Side-chain replacements in a minibinder against a putative addiction module antidote protein

The target was a putative addiction module antidote protein from Rhizobiaceae.

Target sequence: MAVETKKWDIVEHLNSDERIALFLEAVFEDGDPAVIAAAIGDVARARGMSQVAKDAGLSRENLYRALSEGGNPEFATIVKVVRAIGYDLTIVPHDAAAR

Starting binder sequence: SRENAIKRYGAFFKAVFGQFDPEAIDEAWKHMVKVADEKGFTLEMHERLLEAFIQKYENIKGPVELEEFKESIDELAEEVKAEAEAEAAAASQ

Computed backbone of the complex, before any changes:
């Protein structure tokens, strides 16, 4: 147990639906597309990359690459992955968030 | 990159510590970033600091003042720095 886990991984702390929802909300509020993609990748890893890829209709390798920092995924990929991790995209008024 | 990671970790920090005052948590995060930058932390050292803070506070239910958060960050950062220096010394032997 103890000696094998030296690397820190944010995924170990994405351990409830409430934490995941708050995490995604915060990254979307910031709005940086590269940060959003990487954060969705963190959640996909927390859910299980193989299962998320299957549900999104993507190969595991393509999912990993698309959501890596610098992957620059297509919007269609984002929609599929977000749904596969258990969320739907929606639109809220920007001015309500800014306050 | 470091900038991308820090932004994700800030969002994560808000999510983990939602039981505390949001303004205090935001300022604590800013302080953690500032301390890590001042001490020249690598991303790995910043991650160690974040983990230590999580271990200390994630199960605390009562209110915590911002000044206590900042003091804890300062103390934990010194511990992380000391650990990293000890590791570097051992690796050079």
């Amino acid at each position: 147990m103890a000696v094998e886990t030296k690397k820190w991984d944010i995924v170990e702390h994405l351990n409830s639906d409430e934490r995941i929802a708050l995490f995604l909300e915060a990254v979307f509020e910031d709005g940086d597309p590269a940060v959003i993609a990487a954060a969705i990748g963190d959640v996909a890893r927390a859910r299980g990359m193989s299962q998320v890829a299957k549900d999104a209709g993507l190969s595991r390798e393509n999912l990993y690459r698309a959501l890596s920092e610098g992957g620059n995924p297509e919007f269609a990929t984002i929609v599929k992955v977000v749904r596969a991790i258990g969320y739907d995209l929606t639109i809220v008024p920007h001015d309500a968030a800014a306050r | 990159s470091r900038e991308n990671a820090i932004k994700r970790y800030g969002a994560f920090f808000k999510a983990v510590f939602g039981q505390f005052d949001p303004e205090a948590i935001d300022e604590a995060w800013k302080h953690m970033v500032k301390v890590a930058d001042e001490k020249g932390f690598t991303l790995e050292m910043h991650e160690r600091l974040l983990e230590a803070f999580i271990q200390k506070y994630e199960n605390i239910k009562g209110p915590v003042e911002l000044e206590e958060f900042k003091e804890s960050i300062d103390e934990l950062a010194e511990e992380v720095k000391a650990e990293a220096e000890a590791e570097a010394a051992a690796a050079s032997q």

All structures and binding changes described here were computational predictions, not experimental observations.

(1) Ala15Lys replaced an alanine in binder helix 1 that lay against target Leu22 and Phe23. It was predicted to weaken binding and was not kept. The lysine touched target Leu22 and Ala26 but left Phe23, while binder Val16 and Glu58 both lost target Arg19. A long, charged side chain probably fitted this close hydrophobic contact poorly.

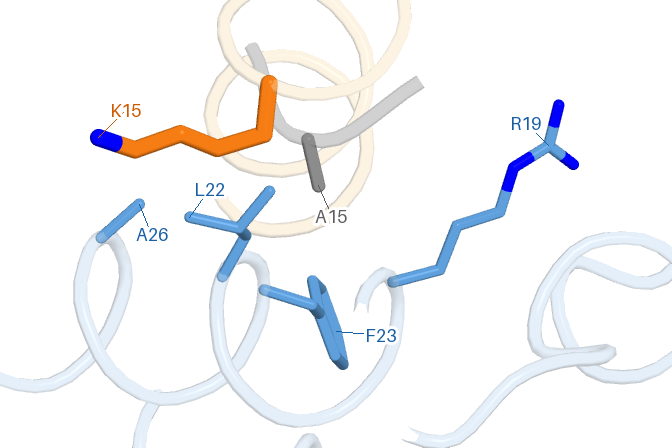
Ala15Lys is shown with the old side chain in gray, the new one in orange, and target Arg19, Leu22, Phe23 and Ala26 in blue. Here and below, any dashes link polar atoms that lie close in one sampled model; the discussion ignores those that don't recur across predictions.

(2) Gly18Pro changed a binder loop residue that had no lasting contact with the target. Against the running best, still the starting design, it likely won on binding and was carried forward. The proline rested on target Leu22, and may have helped by covering that hydrophobic side chain, stiffening the loop, or both.

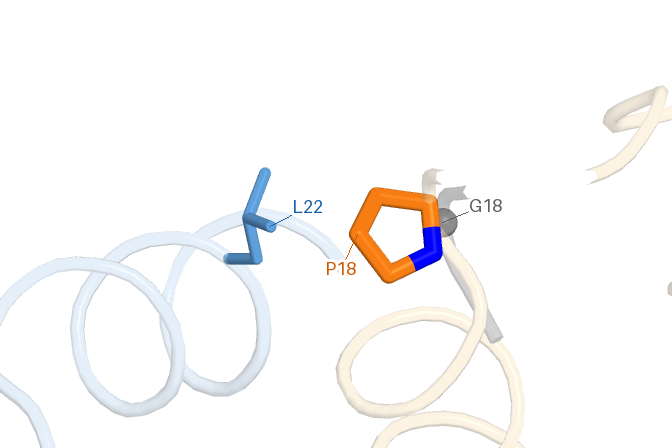
Gly18Pro is shown beside target Leu22.

(3) Arg8Leu removed a helix 1 arginine that touched target Ala38 and Ala39 and formed a salt bridge with Asp42. This design was computed to bind more strongly and became the running best. Leucine kept both alanine contacts and added target Phe23 and Val35. Better hydrophobic packing apparently outweighed the loss of the salt bridge and of hydrogen bonds from binder Ser1 and Asn4.

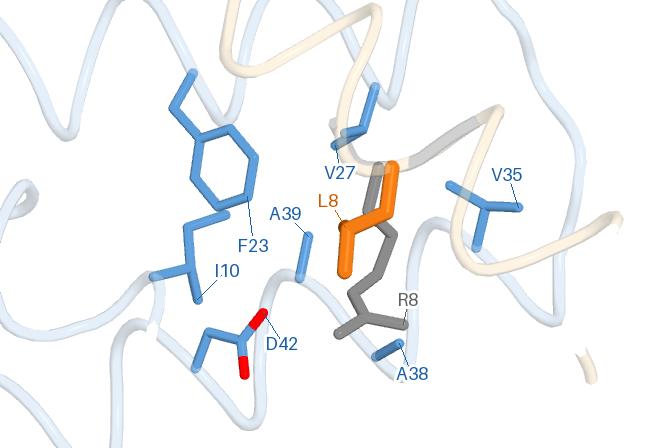
Arg8Leu is shown among target Phe23, Val35, Ala38, Ala39 and Asp42.

(4) Glu67Ser altered a residue in binder helix 4 that lay away from the interface. It made for an unchanged binder in the prediction and was set aside. The serine was equally remote from the target, which probably explained the tie.

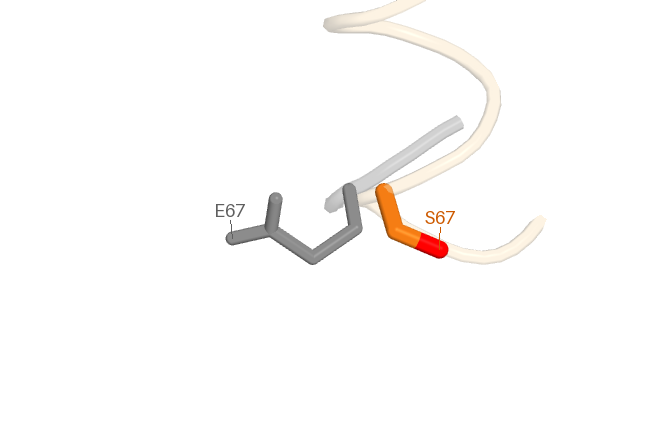
Glu67Ser is shown with no target residue near enough to draw.

(5) Phe12Leu exchanged a helix 1 ring that contacted target Trp8, Ile10, Leu14, Phe23 and His13. With it in place, the modelled binder outperformed the running best and succeeded it. Leucine retained all these partners except Leu14. Elsewhere, binder Ala15 reached target Arg19, binder Ser1 and Asn4 gained hydrogen bonds to target Glu69, and binder Ala11 lost target Val27. The smaller hydrophobic side chain may have let the helix settle more favorably.

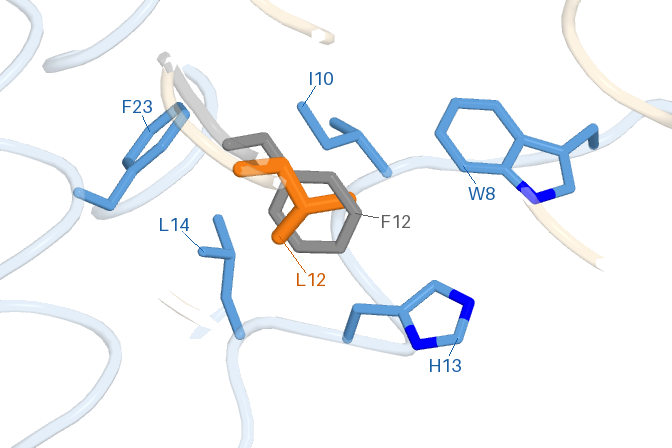
Phe12Leu is shown among target Trp8, Ile10, His13, Leu14 and Phe23.

(6) Lys14Arg replaced a helix 1 lysine that only grazed target Ala26. The replacement left predicted affinity about the same and was not retained. Arginine lay against Ala26 and formed a salt bridge with target Glu29, but an ion pair at the rim may have gained little over interacting with water.

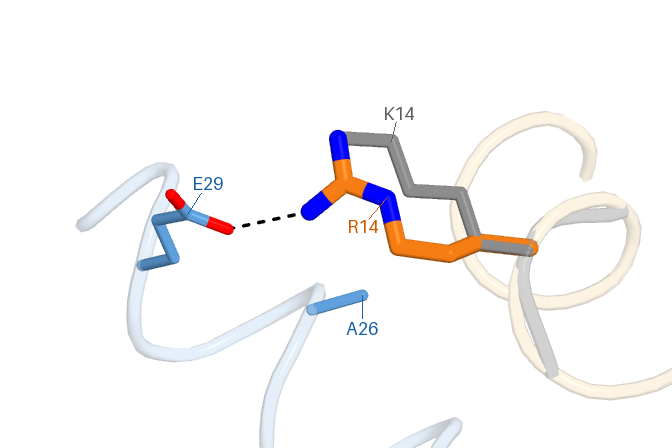
Lys14Arg is shown with target Ala26 and Glu29.

(7) Ser1Asn changed the binder's first residue, which hydrogen-bonded to target Glu69 through both backbone and side chain. It was predicted to leave binding essentially unchanged, and serine stayed. The backbone bond survived, whereas the side-chain bond and that from binder Asn4 disappeared, suggesting that these contributed little.

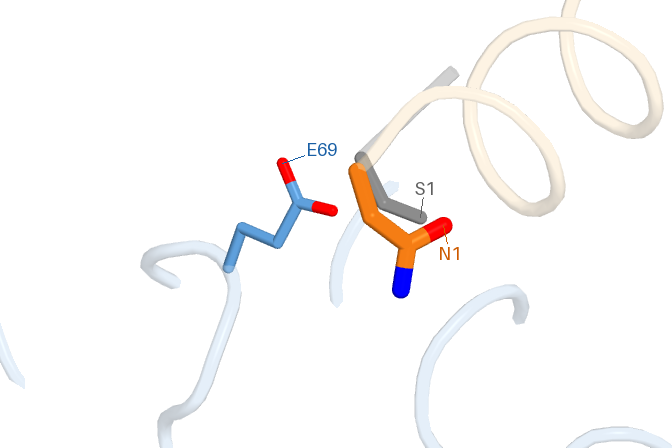
Ser1Asn is shown beside target Glu69.

(8) Leu50Ala shortened a residue in binder helix 3 that leaned on target Trp8. Against the running best, it likely lost on binding and was discarded. Alanine made no stable target contact, and binder Glu51 lost its hydrogen bond to Trp8. The leucine had plausibly both covered the indole ring and helped position it for that bond.

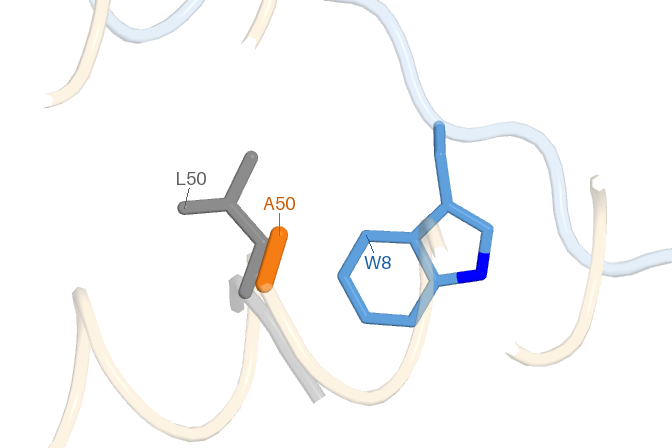
Leu50Ala is shown beside target Trp8.

(9) Phe41Leu altered a binder loop residue with no persistent target contact. This design was expected to bind about as strongly as the running best and was not adopted. Leucine also stayed clear of the target, consistent with a position uninvolved in recognition.

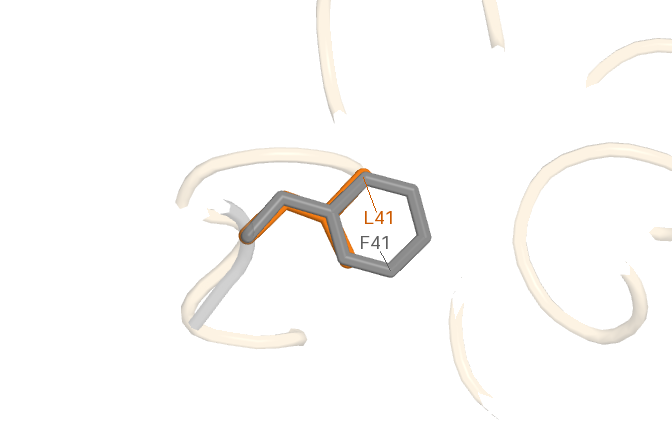
Phe41Leu is shown without target residues, none being close by.

(10) Leu12Gln put a polar amide in place of the helix 1 leucine touching target Trp8, Ile10, His13 and Phe23. It made for a far worse binder in the prediction, so leucine remained. Of those partners, glutamine kept only Ile10. Because the two side chains are similar in size, the likely cause was polarity in a largely hydrophobic pocket.

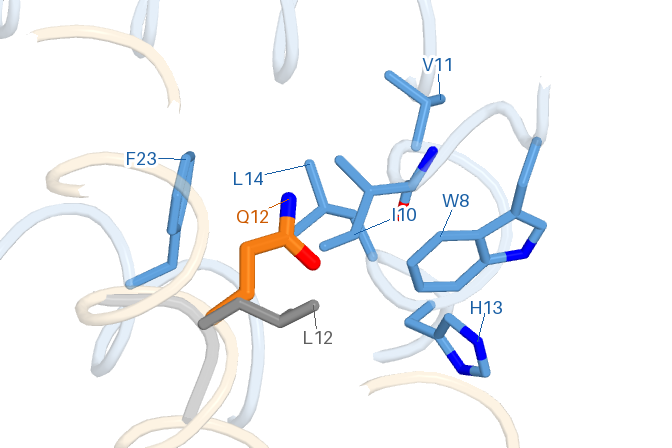
Leu12Gln is shown among target Trp8, Ile10, His13, Leu14 and Phe23.

(11) Ile54Ser replaced a helix 3 isoleucine that sat against target His13. With it in place, the modelled binder fell far short of the running best and was rejected. Serine hydrogen-bonded to target Trp8 but left His13, while binder Glu47 lost Trp8 and binder Glu58 lost its salt bridge to target Arg19. The new bond apparently could not substitute for the nonpolar bulk that seated this helix.

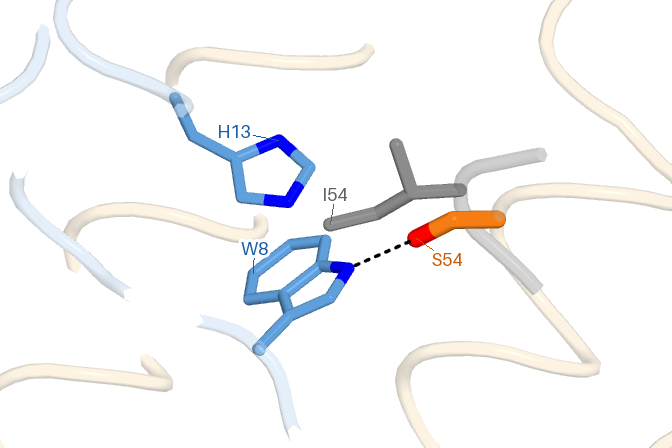
Ile54Ser is shown with target Trp8 and His13.

(12) Glu51Phe removed a helix 3 glutamate that lay against target Trp8 and hydrogen-bonded to both it and His13. The replacement compromised predicted affinity and was dropped. Phenylalanine touched both rings but could not make those bonds, which suggested that their nitrogens needed a polar partner here.

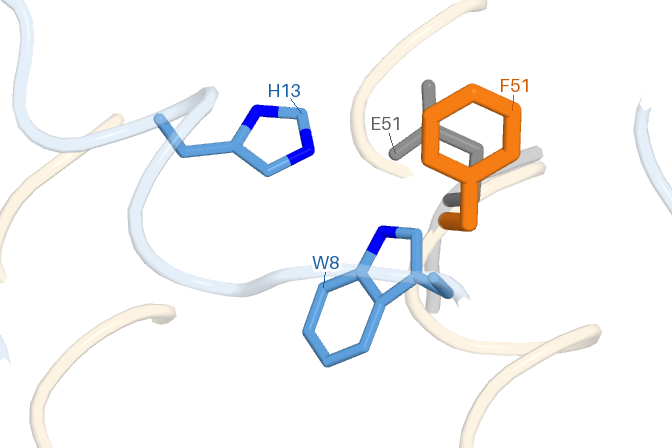
Glu51Phe is shown beside target Trp8 and His13.

(13) Gln55His changed a helix 3 residue in marginal contact with target His13. Binding was predicted to stay much the same, and the running best stood. The new histidine had no consistent target contact, so the position was probably too peripheral to matter much.

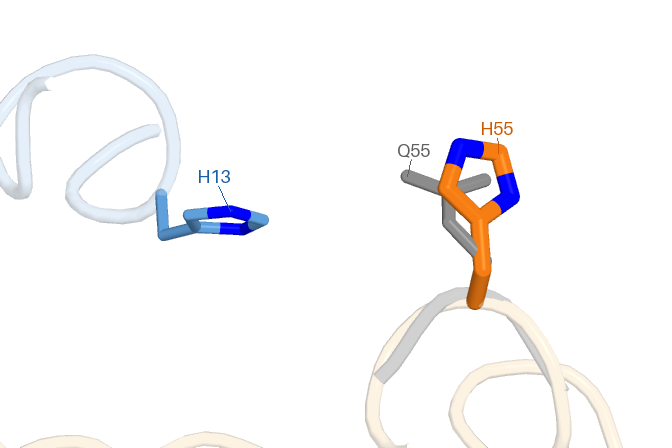
Gln55His is shown near target His13.

(14) Glu44Arg reversed the charge of a helix 3 residue that lacked a regular target partner. It likely tied with the running best on binding and was not kept. Arginine found no partner either, so charge here seemed unimportant.

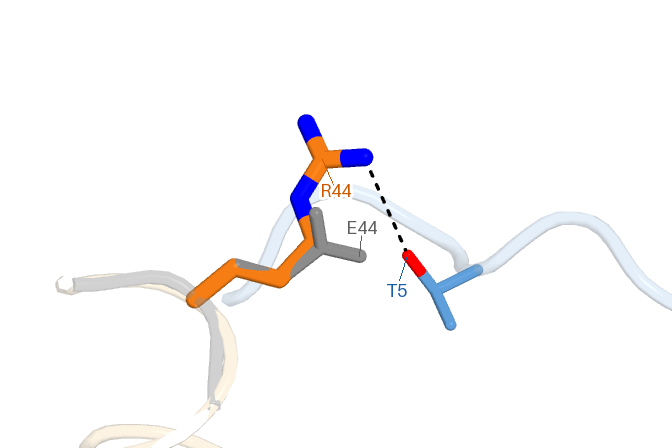
Glu44Arg is shown with target Thr5.

(15) Lys7Asn replaced a helix 1 lysine that touched target Val35 and formed salt bridges with Asp30 and Asp32. This design was computed to bind about as well as the running best, which was retained. Asparagine kept only the Val35 contact. The salt bridges may have done little more than repay the cost of removing water from their charges.

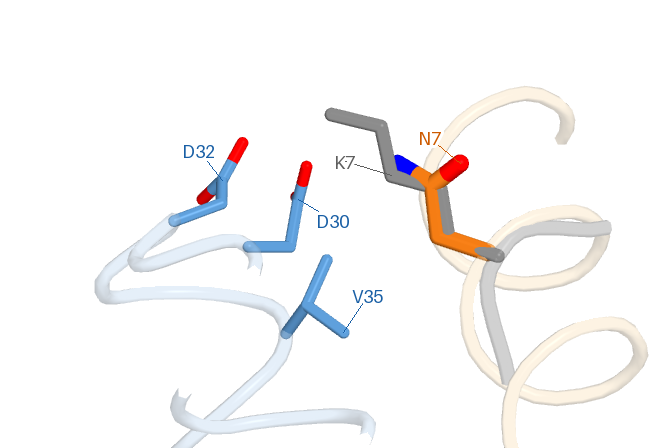
Lys7Asn is shown with target Asp30, Asp32 and Val35.

(16) Ala89Glu added a charge in binder helix 4, where alanine did not reach the target. It made for a binder of similar predicted strength and was left out. The glutamate was presumably too distant to contribute. Hydrogen bonds from binder Ser1 and Asn4 to target Glu69 were lost, which the local contacts did not explain.

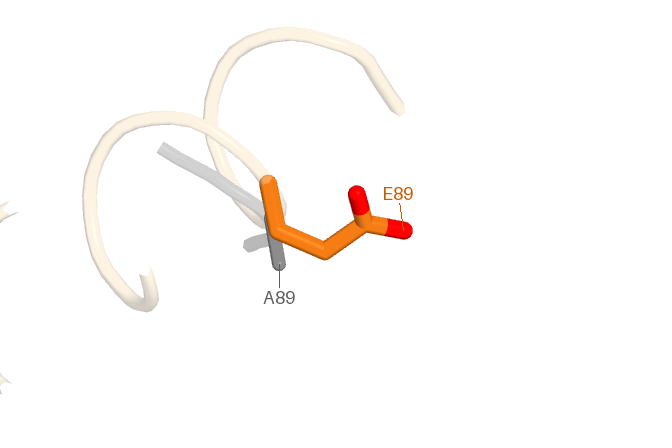
Ala89Glu is shown with no target residue in drawing range.

(17) Leu8Trp enlarged the helix 1 leucine that now rested on target Phe23, Val35 and Ala39. With it in place, the modelled binder underperformed the running best, and leucine was kept. The new ring touched the target's own Trp8, Ile10, Phe23 and Asp42, hydrogen-bonding to the last, but left Val35 and Ala39. Binder Leu12 also lost target Phe23, suggesting that tryptophan was too bulky for the leucine's site and disturbed its neighbor.

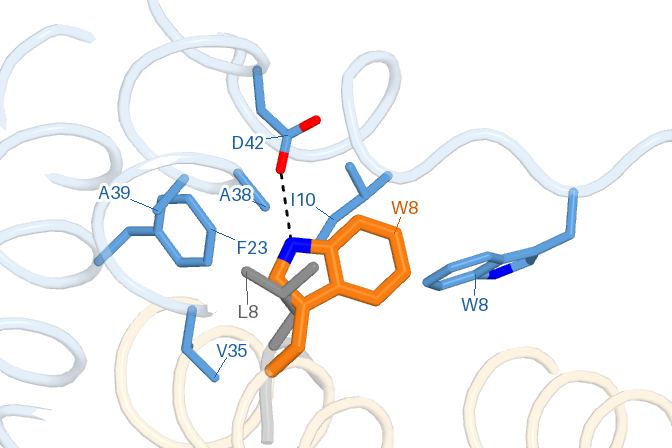
Binder Leu8Trp is shown among target Trp8, Ile10, Phe23, Val35, Ala39 and Asp42.

The overall best was design 5, carrying Arg8Leu/Phe12Leu/Gly18Pro. It was predicted to bind far better than the starting binder, and its interface was modelled with confidence.

Final binder sequence: SRENAIKLYGALFKAVFPQFDPEAIDEAWKHMVKVADEKGFTLEMHERLLEAFIQKYENIKGPVELEEFKESIDELAEEVKAEAEAEAAAASQ

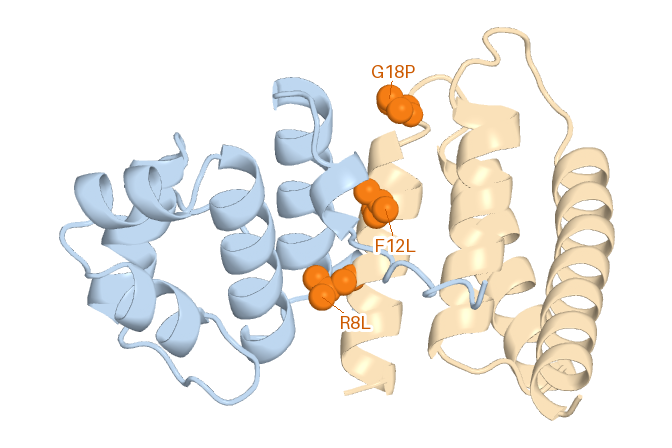
The final complex is shown with the target in pale blue, the binder in pale orange and the Arg8Leu/Phe12Leu/Gly18Pro side chains as orange spheres.

Taken together, the predictions favored medium-sized hydrophobic side chains on binder helix 1, facing the surface around target Phe23. Leucine was preferred to arginine or tryptophan at binder position 8, and to phenylalanine or especially glutamine at position 12. A small alanine at 15 and a proline at 18 covered target Leu22. On binder helix 3, the predictions favored nonpolar bulk at Leu50 and Ile54, flanking a hydrogen-bonding Glu51, to engage target Trp8 and His13.

Salt bridges to target Glu29, Asp30 and Asp32 and binder side-chain bonds to target Glu69 made little predicted difference, as did replacements away from the interface. The changes to avoid in the binder, by these predictions, were charge or excess bulk at position 8, polarity at 12, a long charged residue at 15, small side chains at 50 and 54, and loss of hydrogen bonding at 51.